# Mutating a nanobody against an ABM domain protein

The nanobody covers a mostly helical surface on an ABM domain-containing protein from Actinomycetes. Two stretches of the target chain form this patch, which mixes aromatic and aliphatic side chains with charged ones.

Target sequence: MTTLHIDNTVHDYDSWKEAFDRYESFRKERGVRSYRIARDAADPQRVFVDLDFDDAGAATEFRGALEKIWATPLSQSQMIGHGAPMLLDVVVSRTL

Starting nanobody: QVQLVESGGGLVQPGGSLRLSCAASGFTISRAEMSWVRQAPGEGFEWVSSIDPDGNTEDGDSAKGRFTTSRDDAKNTLYLQMSNLQPEDTGVYYCATNYEDDDGWARFSWGQGTQVTVSS

The predicted pose of the binder on its target:
Amino acid sequence: MTTLHIDNTVHDYDSWKEAFDRYESFRKERGVRSYRIARDAADPQRVFVDLDFDDAGAATEFRGALEKIWATPLSQSQMIGHGAPMLLDVVVSRTL
Amino acid sequence: QVQLVESGGGLVQPGGSLRLSCAASGFTISRAEMSWVRQAPGEGFEWVSSIDPDGNTEDGDSAKGRFTTSRDDAKNTLYLQMSNLQPEDTGVYYCATNYEDDDGWARFSWGQGTQVTVSS
């Protein structure tokens, strides 16, 4: 499993989440199997997204798509900034 | 199936001109916001310009005064006319769009890109 880890700072979580949700079918078509959204407890405008893929090639392509979207003015109305997206090779996952 | 295909890139000397094309299929480009973005070797993506459904264009700083974005609705094709090209304009040029599918979901599409090389 490959996880694309995204570190965003957003203007307003509810507005950002509404825009995020509009892409649900697109994420599924592009090979996102599952995802998690977390907010920094100390800074709720800092939003982390993990997108899980079975195919590492699909994860790499999705990262490229995000970087192109983030270059356009459309994304800037929702986001203050972002870190570089990270491709993570998941080596251990455990539920206790 | 939405598809975007860029063409018209090539090798050109400084001060030269190129016209890039982006042929679209699977949607009507006059109903979407279309953008040009580029990536120089070893760099991130840079916004070049956009055109909205009304035909209004907006240019990034590197494009102002040198590049013109237009579209031909009959051919469903987006254009980027580039003039006075400089070595820093070297990169892969992509067309991209956000659009709404028939079920109301947002989608993003981009082409494979076309290489522009400005060198002596």

At the start, the binder's CDR3 loop lies along target Arg22 to Glu29 and reaches across to Ala65, Lys68 and Ile69. Binder framework residues Phe45, Trp47, Tyr94 and Trp110 cover much of the target from Ala65 to Pro73. Numbering is sequential along each chain and follows no antibody scheme.

Every structure and outcome here comes from prediction, with no affinity measured. Each mutant is built on and compared with the parent, meaning the best design so far.

## 1. A106H

Ala106 in CDR3 rests against target Arg22 and Tyr23, and its backbone hydrogen-bonds to that of Arg22. What A106H does is sharply reduce predicted binding. The mutant cannot be placed reliably on the target. A polar ring may fit poorly where the two backbones meet.

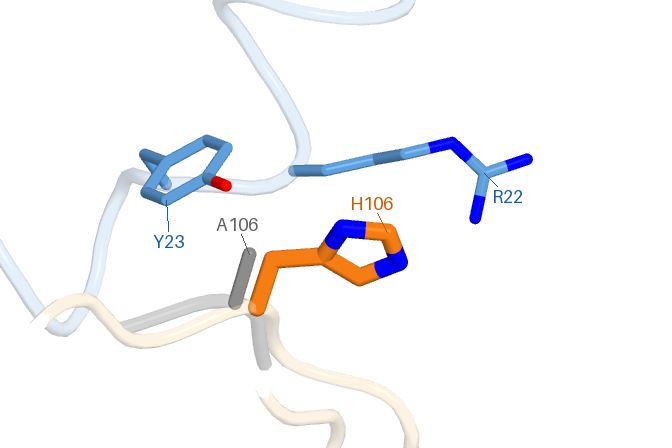
A106H with target Arg22 and Tyr23, showing the old side chain in gray, the new one in orange and target residues in blue. Dashes in these pictures mark polar contacts in a single prediction; the text counts only contacts that most of the models share.

## 2. S35P

Ser35 in CDR1 only grazes target Thr72. Relative to the parent, S35P makes the predicted interaction weaker. Proline grazes the same residue, but binder Asn98 loses its packing on target Leu74. Proline lacks a backbone NH and may disturb the strand that supports nearby contacts.

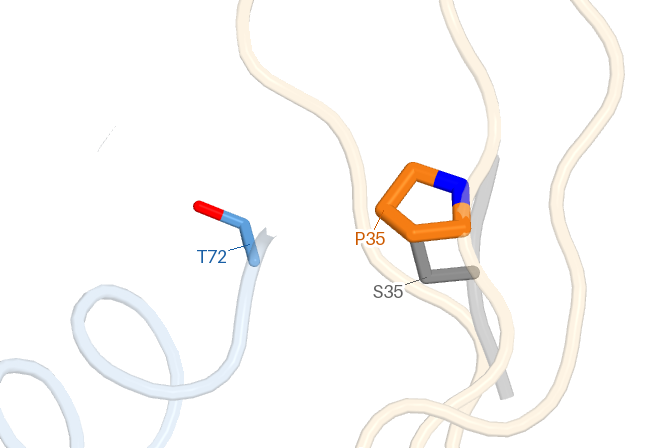
S35P beside target Thr72.

## 3. S50D+R107E+F108M

Ser50 in CDR2 brushes target Pro73. In CDR3, Arg107 hydrogen-bonds to target Ser25, lies against Phe26 and forms a salt bridge with Glu29, while binder Phe108 nestles among target Phe26, Ala65, Lys68 and Ile69. The mutant is predicted to bind far less tightly than the parent.

Asp50 makes no lasting contact, and Glu107 puts a negative charge near target Glu29. Met108 touches target Tyr23, Phe26 and Ile69 and makes a backbone hydrogen bond to Arg30, which binder Trp110 no longer packs against. Charge repulsion plausibly contributes, though the mutations' effects cannot be separated.

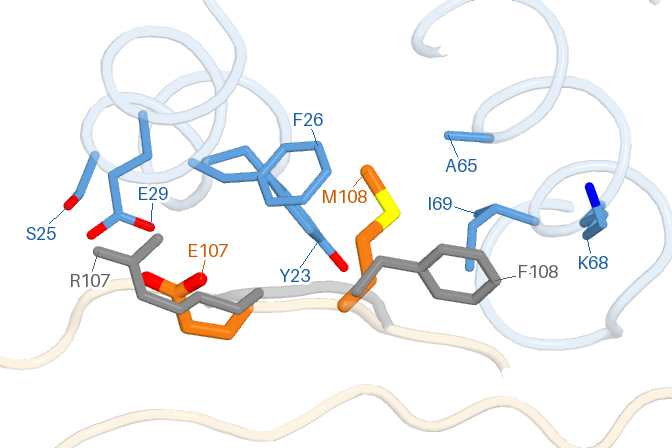
F108M and R107E with target Tyr23, Ser25, Phe26, Glu29, Ala65, Lys68 and Ile69.

## 4. R107K

Binder Arg107 engages target Ser25, Phe26 and Glu29. In effect, R107K boosts predicted binding, and this mutant becomes the parent. Lysine keeps the salt bridge and the Phe26 contact, and packs against Ser25 in place of the hydrogen bond. Its slimmer tip may sit more easily on the helix, but the contacts do not clearly explain the gain.

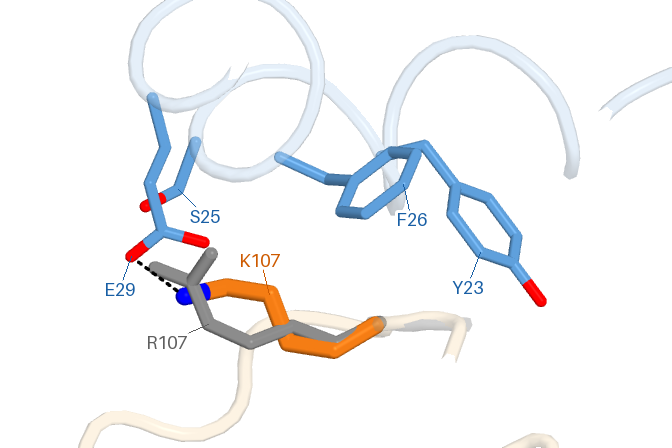
R107K with target Tyr23, Ser25, Phe26 and Glu29.

## 5. W105Y

Trp105 in CDR3 spreads over target Arg22, Glu24 and Ser25. Compared with the parent, W105Y weakens the modelled interaction. Tyrosine keeps only Ser25, and binder Lys107 loses its own contact with that residue. The broader indole ring seems better able to span this part of the helix.

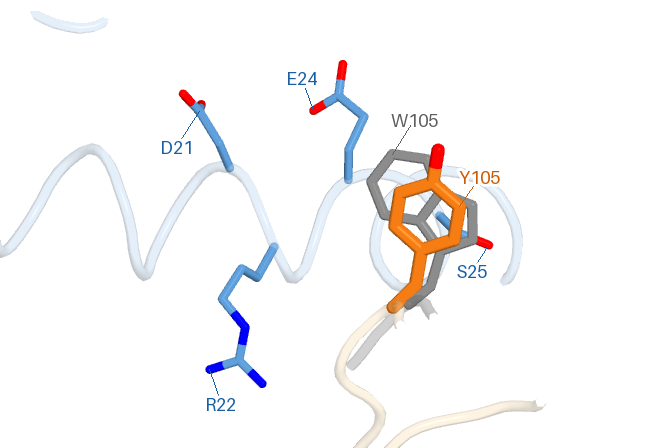
W105Y with target Asp21, Arg22, Glu24 and Ser25.

## 6. F108P

In this parent, binder Phe108 sits against target Phe26 and Ile69. The F108P complex is predicted to hold together less tightly. Proline touches both residues and target Tyr23. However, binder Lys107 trades its packing on target Ser25 and Phe26 for a hydrogen bond to Ser25, and binder Trp47 loses target Thr72. The constrained backbone probably shifts the surrounding interface.

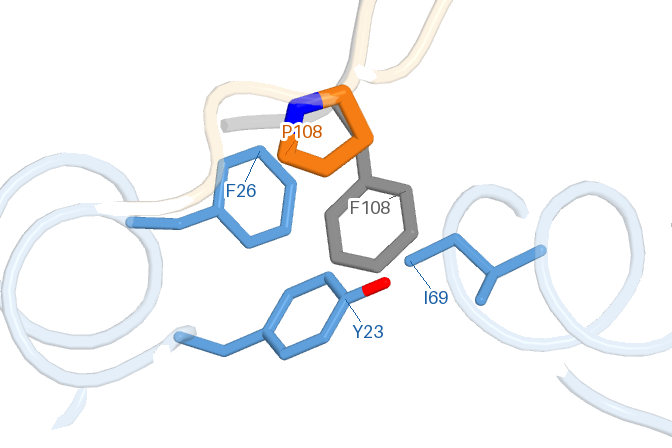
F108P with target Tyr23, Phe26 and Ile69.

## 7. S50F+E58A+A106L

Ser50 and Glu58 in CDR2 both skim target Pro73, while binder Ala106 lies on target Arg22 and Tyr23. What the combination does is reduce predicted binding.

Phe50 now presses on Pro73, Ala58 has no stable contact, and Leu106 preserves alanine's packing and backbone hydrogen bond. Binder Lys107 gains packing on target Glu29, but binder Trp47 loses target Thr72. Phe50 might crowd Trp47, although no single mutation can be blamed.

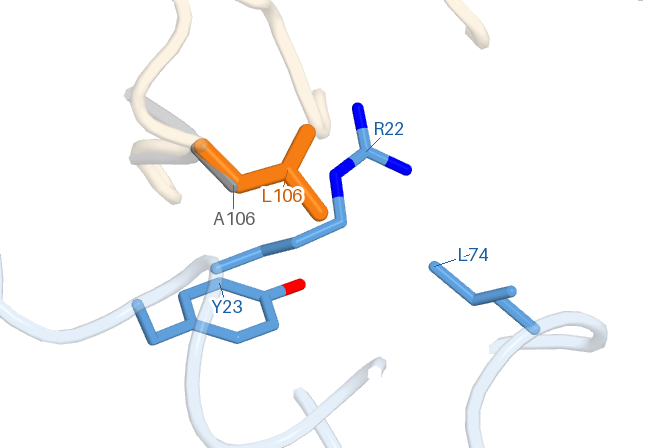
A106L with target Arg22, Tyr23 and Leu74.

## 8. E33M+A106L+K107Y

Glu33 in CDR1 just reaches target Leu74 in this parent. Binder Ala106 meets target Arg22 and Tyr23, and binder Lys107 lies on target Ser25 and Phe26 while pairing with Glu29. Relative to the parent, these mutations make the predicted interaction stronger, and all three carry forward.

Met33 packs against Leu74, Leu106 keeps alanine's contacts, and Tyr107 covers Ser25, Phe26 and Glu29 without a salt bridge. Methionine is a natural partner for leucine, and added nonpolar contact may outweigh the lost charge pair. The credit belongs to the set.

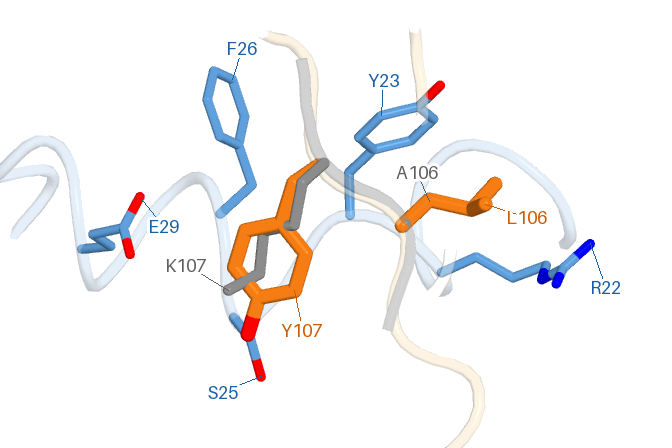
K107Y and A106L with target Arg22, Tyr23, Ser25, Phe26 and Glu29.

## 9. E100Y

Glu100 in CDR3 forms a salt bridge with target Arg22. The E100Y mutant is expected to bind less tightly than the parent. Tyrosine hardly reaches Arg22, and binder Trp47, Phe108 and Trp110 lose contact with target Thr72, Ala65 and Glu61, respectively. These scattered losses suggest that the bulky ring unsettles the wider fit, so the missing salt bridge need not be the cause.

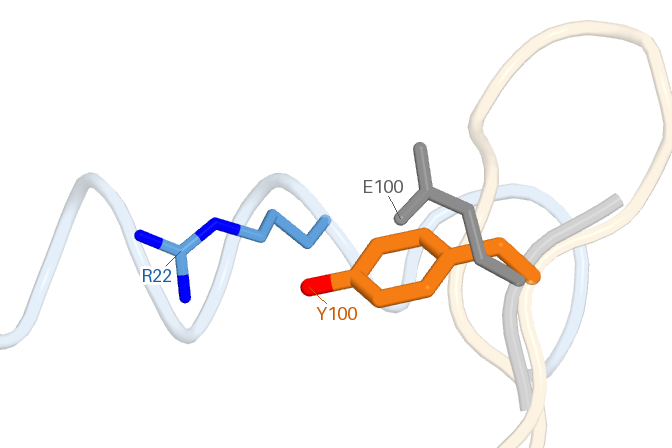
E100Y beside target Arg22.

## 10. F108Y

Binder Phe108 is surrounded by target Phe26, Ala65, Lys68 and Ile69. Put simply, F108Y cuts predicted binding severely. No dependable bound arrangement emerges. Tyrosine adds only a hydroxyl, so this largely nonpolar pocket probably lacks either the room or a hydrogen-bond partner for it.

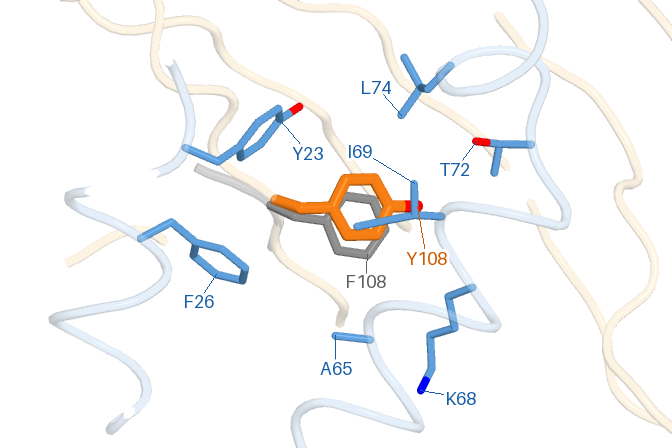
F108Y laid onto the parent's pose, with target residues including Phe26, Ala65, Lys68 and Ile69.

## 11. G104S

Gly104 in CDR3 hydrogen-bonds through its backbone to target Arg22. Against the parent, G104S makes the computed interaction much weaker. Serine loses that bond and only brushes Arg22. The loop may need a backbone conformation here that glycine adopts more easily than other residues.

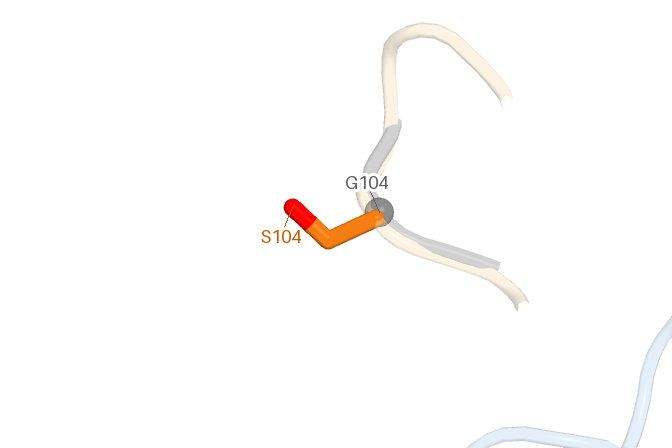
G104S, with no target residue near enough to be drawn.

## 12. N98V+L106F+F108Q

In CDR3, Asn98 touches target Leu74, Leu106 holds target Arg22 and Tyr23, and Phe108 fills the pocket by target Phe26 and Ile69. The mutant is predicted to bind far less tightly than the parent. Its position on the target is too uncertain to yield contacts. A polar glutamine in the pocket is one possible cause, but either other mutation could contribute.

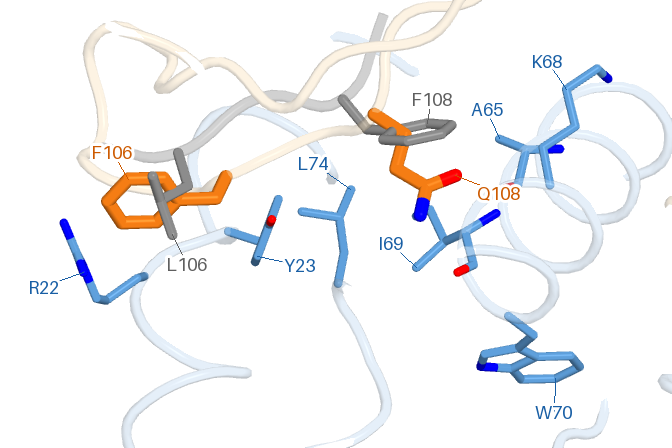
F108Q and L106F laid onto the parent's pose, with target residues including Arg22, Tyr23, Ala65, Lys68 and Ile69.

## 13. G104F

Binder Gly104 offers its backbone to target Arg22. What G104F does is greatly reduce predicted binding, leaving no trustworthy pose. Since small serine and large phenylalanine both fare badly, the trouble is probably having a side chain here at all.

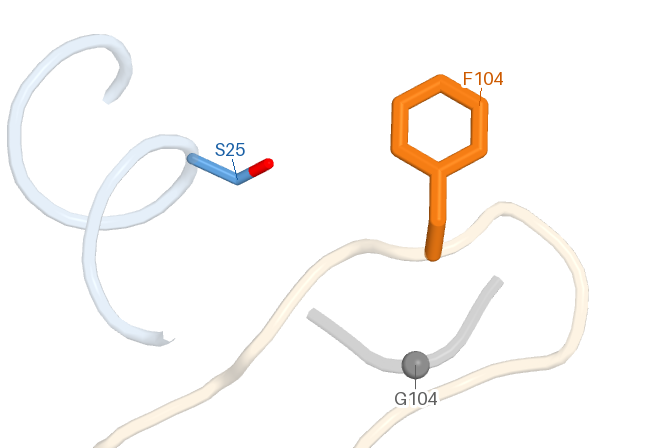
G104F beside target Ser25.

## 14. S35R

Binder Ser35 makes only glancing contact with target Thr72. Relative to the parent, S35R weakens the predicted interaction. The nanobody adopts a different pose, in which arginine finds no consistent partner. As with proline, the cost may come from disturbing the binder's own structure around this small residue.

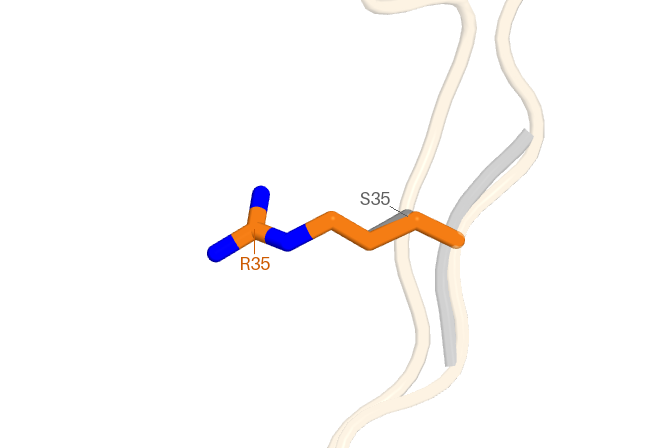
S35R with the parent laid onto the new pose and no target residue near enough to be drawn.

## 15. L106H

Binder Leu106 lies against target Arg22 and Tyr23 and shares a backbone hydrogen bond with Arg22. The L106H complex is modelled as much less tightly bound than the parent's. The pose changes, with His106 packing against target His82 and bonding to its backbone. Histidine has now replaced both alanine and leucine at great cost, suggesting that the original site prefers an aliphatic residue.

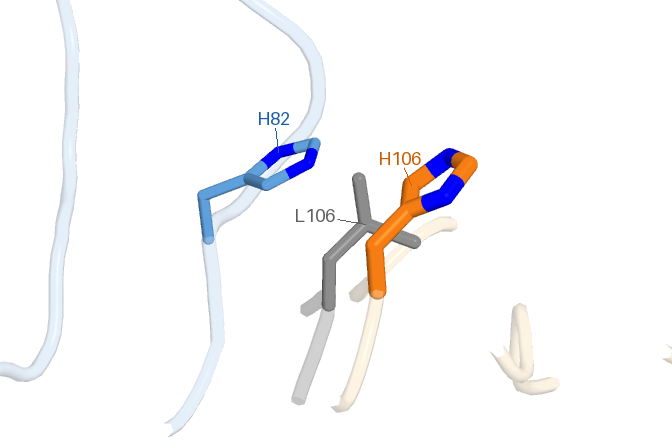
L106H beside target His82, with the parent laid onto the new pose.

## 16. N98P

Asn98, near the start of CDR3, rests on target Leu74. In short, N98P lowers predicted binding steeply. No pose is reliable enough to show new contacts. Proline may distort the base of the loop that supplies much of the interface.

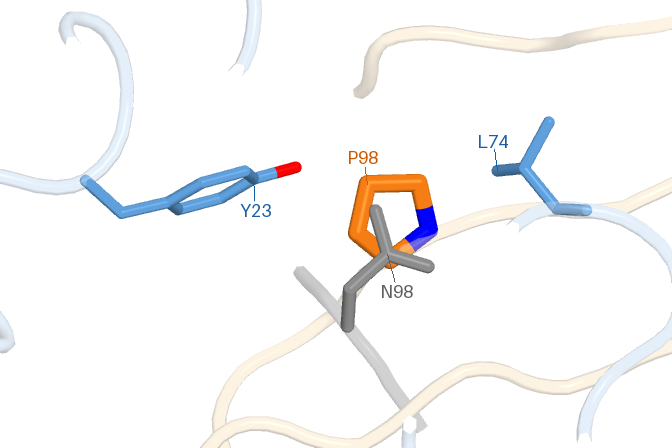
N98P with target Tyr23 and Leu74.

## 17. G104Y+L106F+F108L

Binder Gly104 and Leu106 both hydrogen-bond to target Arg22, and binder Phe108 contacts target Phe26, Ala65, Lys68 and Ile69. Compared with the parent, the combination makes the computed interaction far weaker. The binder has no convincing placement. Given the other mutants at 104, losing glycine could suffice, so little follows about Phe106 or Leu108 alone.

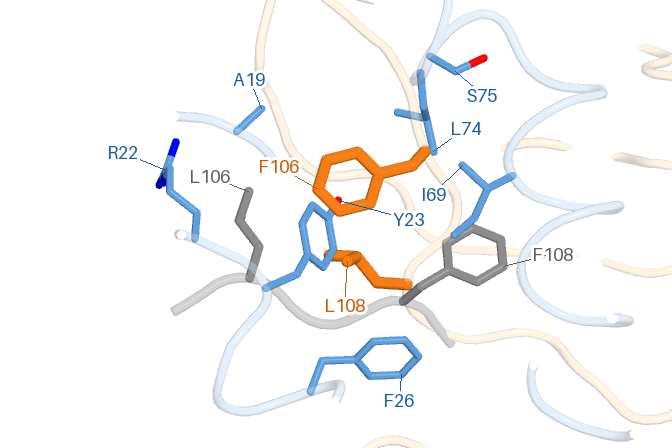
F108L and L106F laid onto the parent's pose, with target residues including Arg22, Tyr23, Phe26, Ile69 and Leu74.

## 18. N98F

Binder Asn98 sits against target Leu74. The N98F mutant is predicted to bind much less tightly than the parent, and its bound position is unresolved. Although leucine is a nonpolar neighbour, the loop base may have too little room for a ring or may depend on asparagine's polar amide.

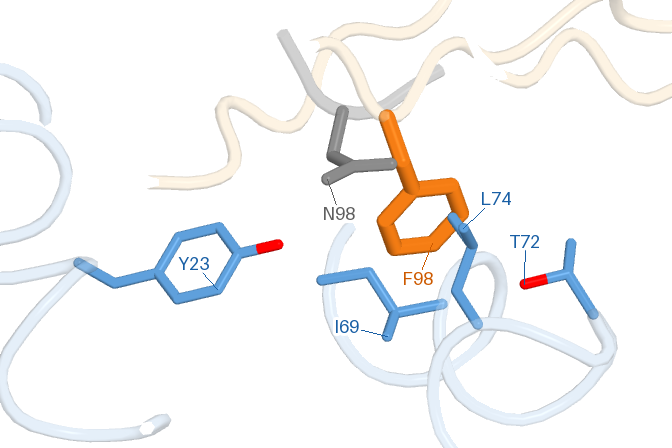
N98F laid onto the parent's pose, with target Tyr23, Ile69, Thr72 and Leu74.

## 19. E100M

Binder Glu100 pairs with the charge of target Arg22. What E100M does is leave predicted binding about as it was, so the parent stays. Methionine makes no persistent target contact, and binder Trp110 loses target Glu61. The salt bridge thus appears dispensable, and the cost of E100Y more likely comes from tyrosine itself.

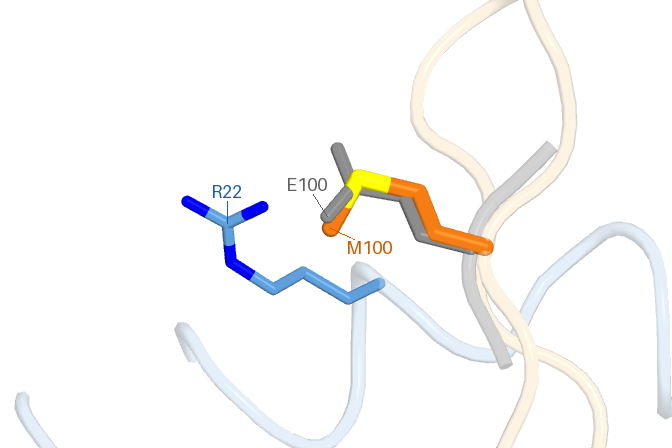
E100M beside target Arg22.

## The best design and what this target wants

The best design is mutant 8, which carries E33M+A106L+R107Y relative to the start, with position 107 passing through lysine on the way. It is predicted to bind far better than the starting nanobody, with a confidently modelled interface.

Final sequence: QVQLVESGGGLVQPGGSLRLSCAASGFTISRAMMSWVRQAPGEGFEWVSSIDPDGNTEDGDSAKGRFTTSRDDAKNTLYLQMSNLQPEDTGVYYCATNYEDDDGWLYFSWGQGTQVTVSS

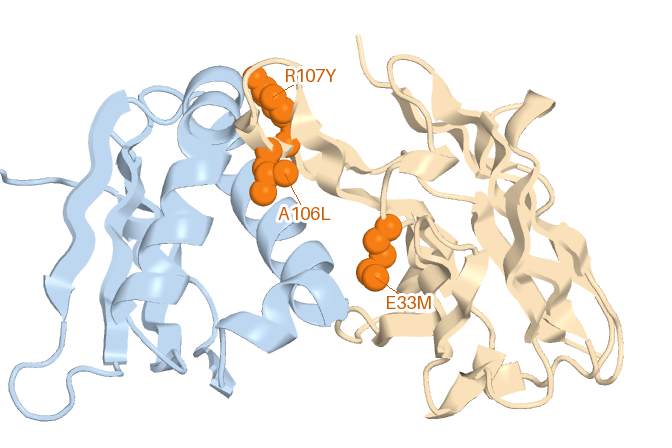
The whole final complex, with the target in pale blue, the binder in pale orange and side chains that differ from the start as orange spheres.

The predictions favor a binder whose CDR3 lies closely along the target helix from Arg22 to Glu29. Binder positions 104 and 106 hold target Arg22 through backbone hydrogen bonds, with glycine preferred at 104 and an aliphatic residue, alanine or leucine, at 106. Binder Trp105 supplies a broad ring over the helix, and Phe108 fills the pocket formed by target Phe26, Ala65, Lys68 and Ile69. Framework aromatics Phe45, Trp47, Tyr94 and Trp110 complete the binder's surface, though none is tested by mutation.

At binder position 107, lysine is favored over arginine, and tyrosine does well together with Met33 and Leu106. Salt bridges appear optional at both 100 and 107, while binder Ser35 and Asn98 fare better than every replacement tried. On the binder, the predictions argue against a side chain at 104, histidine at 106, tyrosine at 100, 105 or 108, and proline at 35, 98 or 108. Bulky residues at 35 or 98 are also disfavored, as, less certainly, is a negative charge facing target Glu29.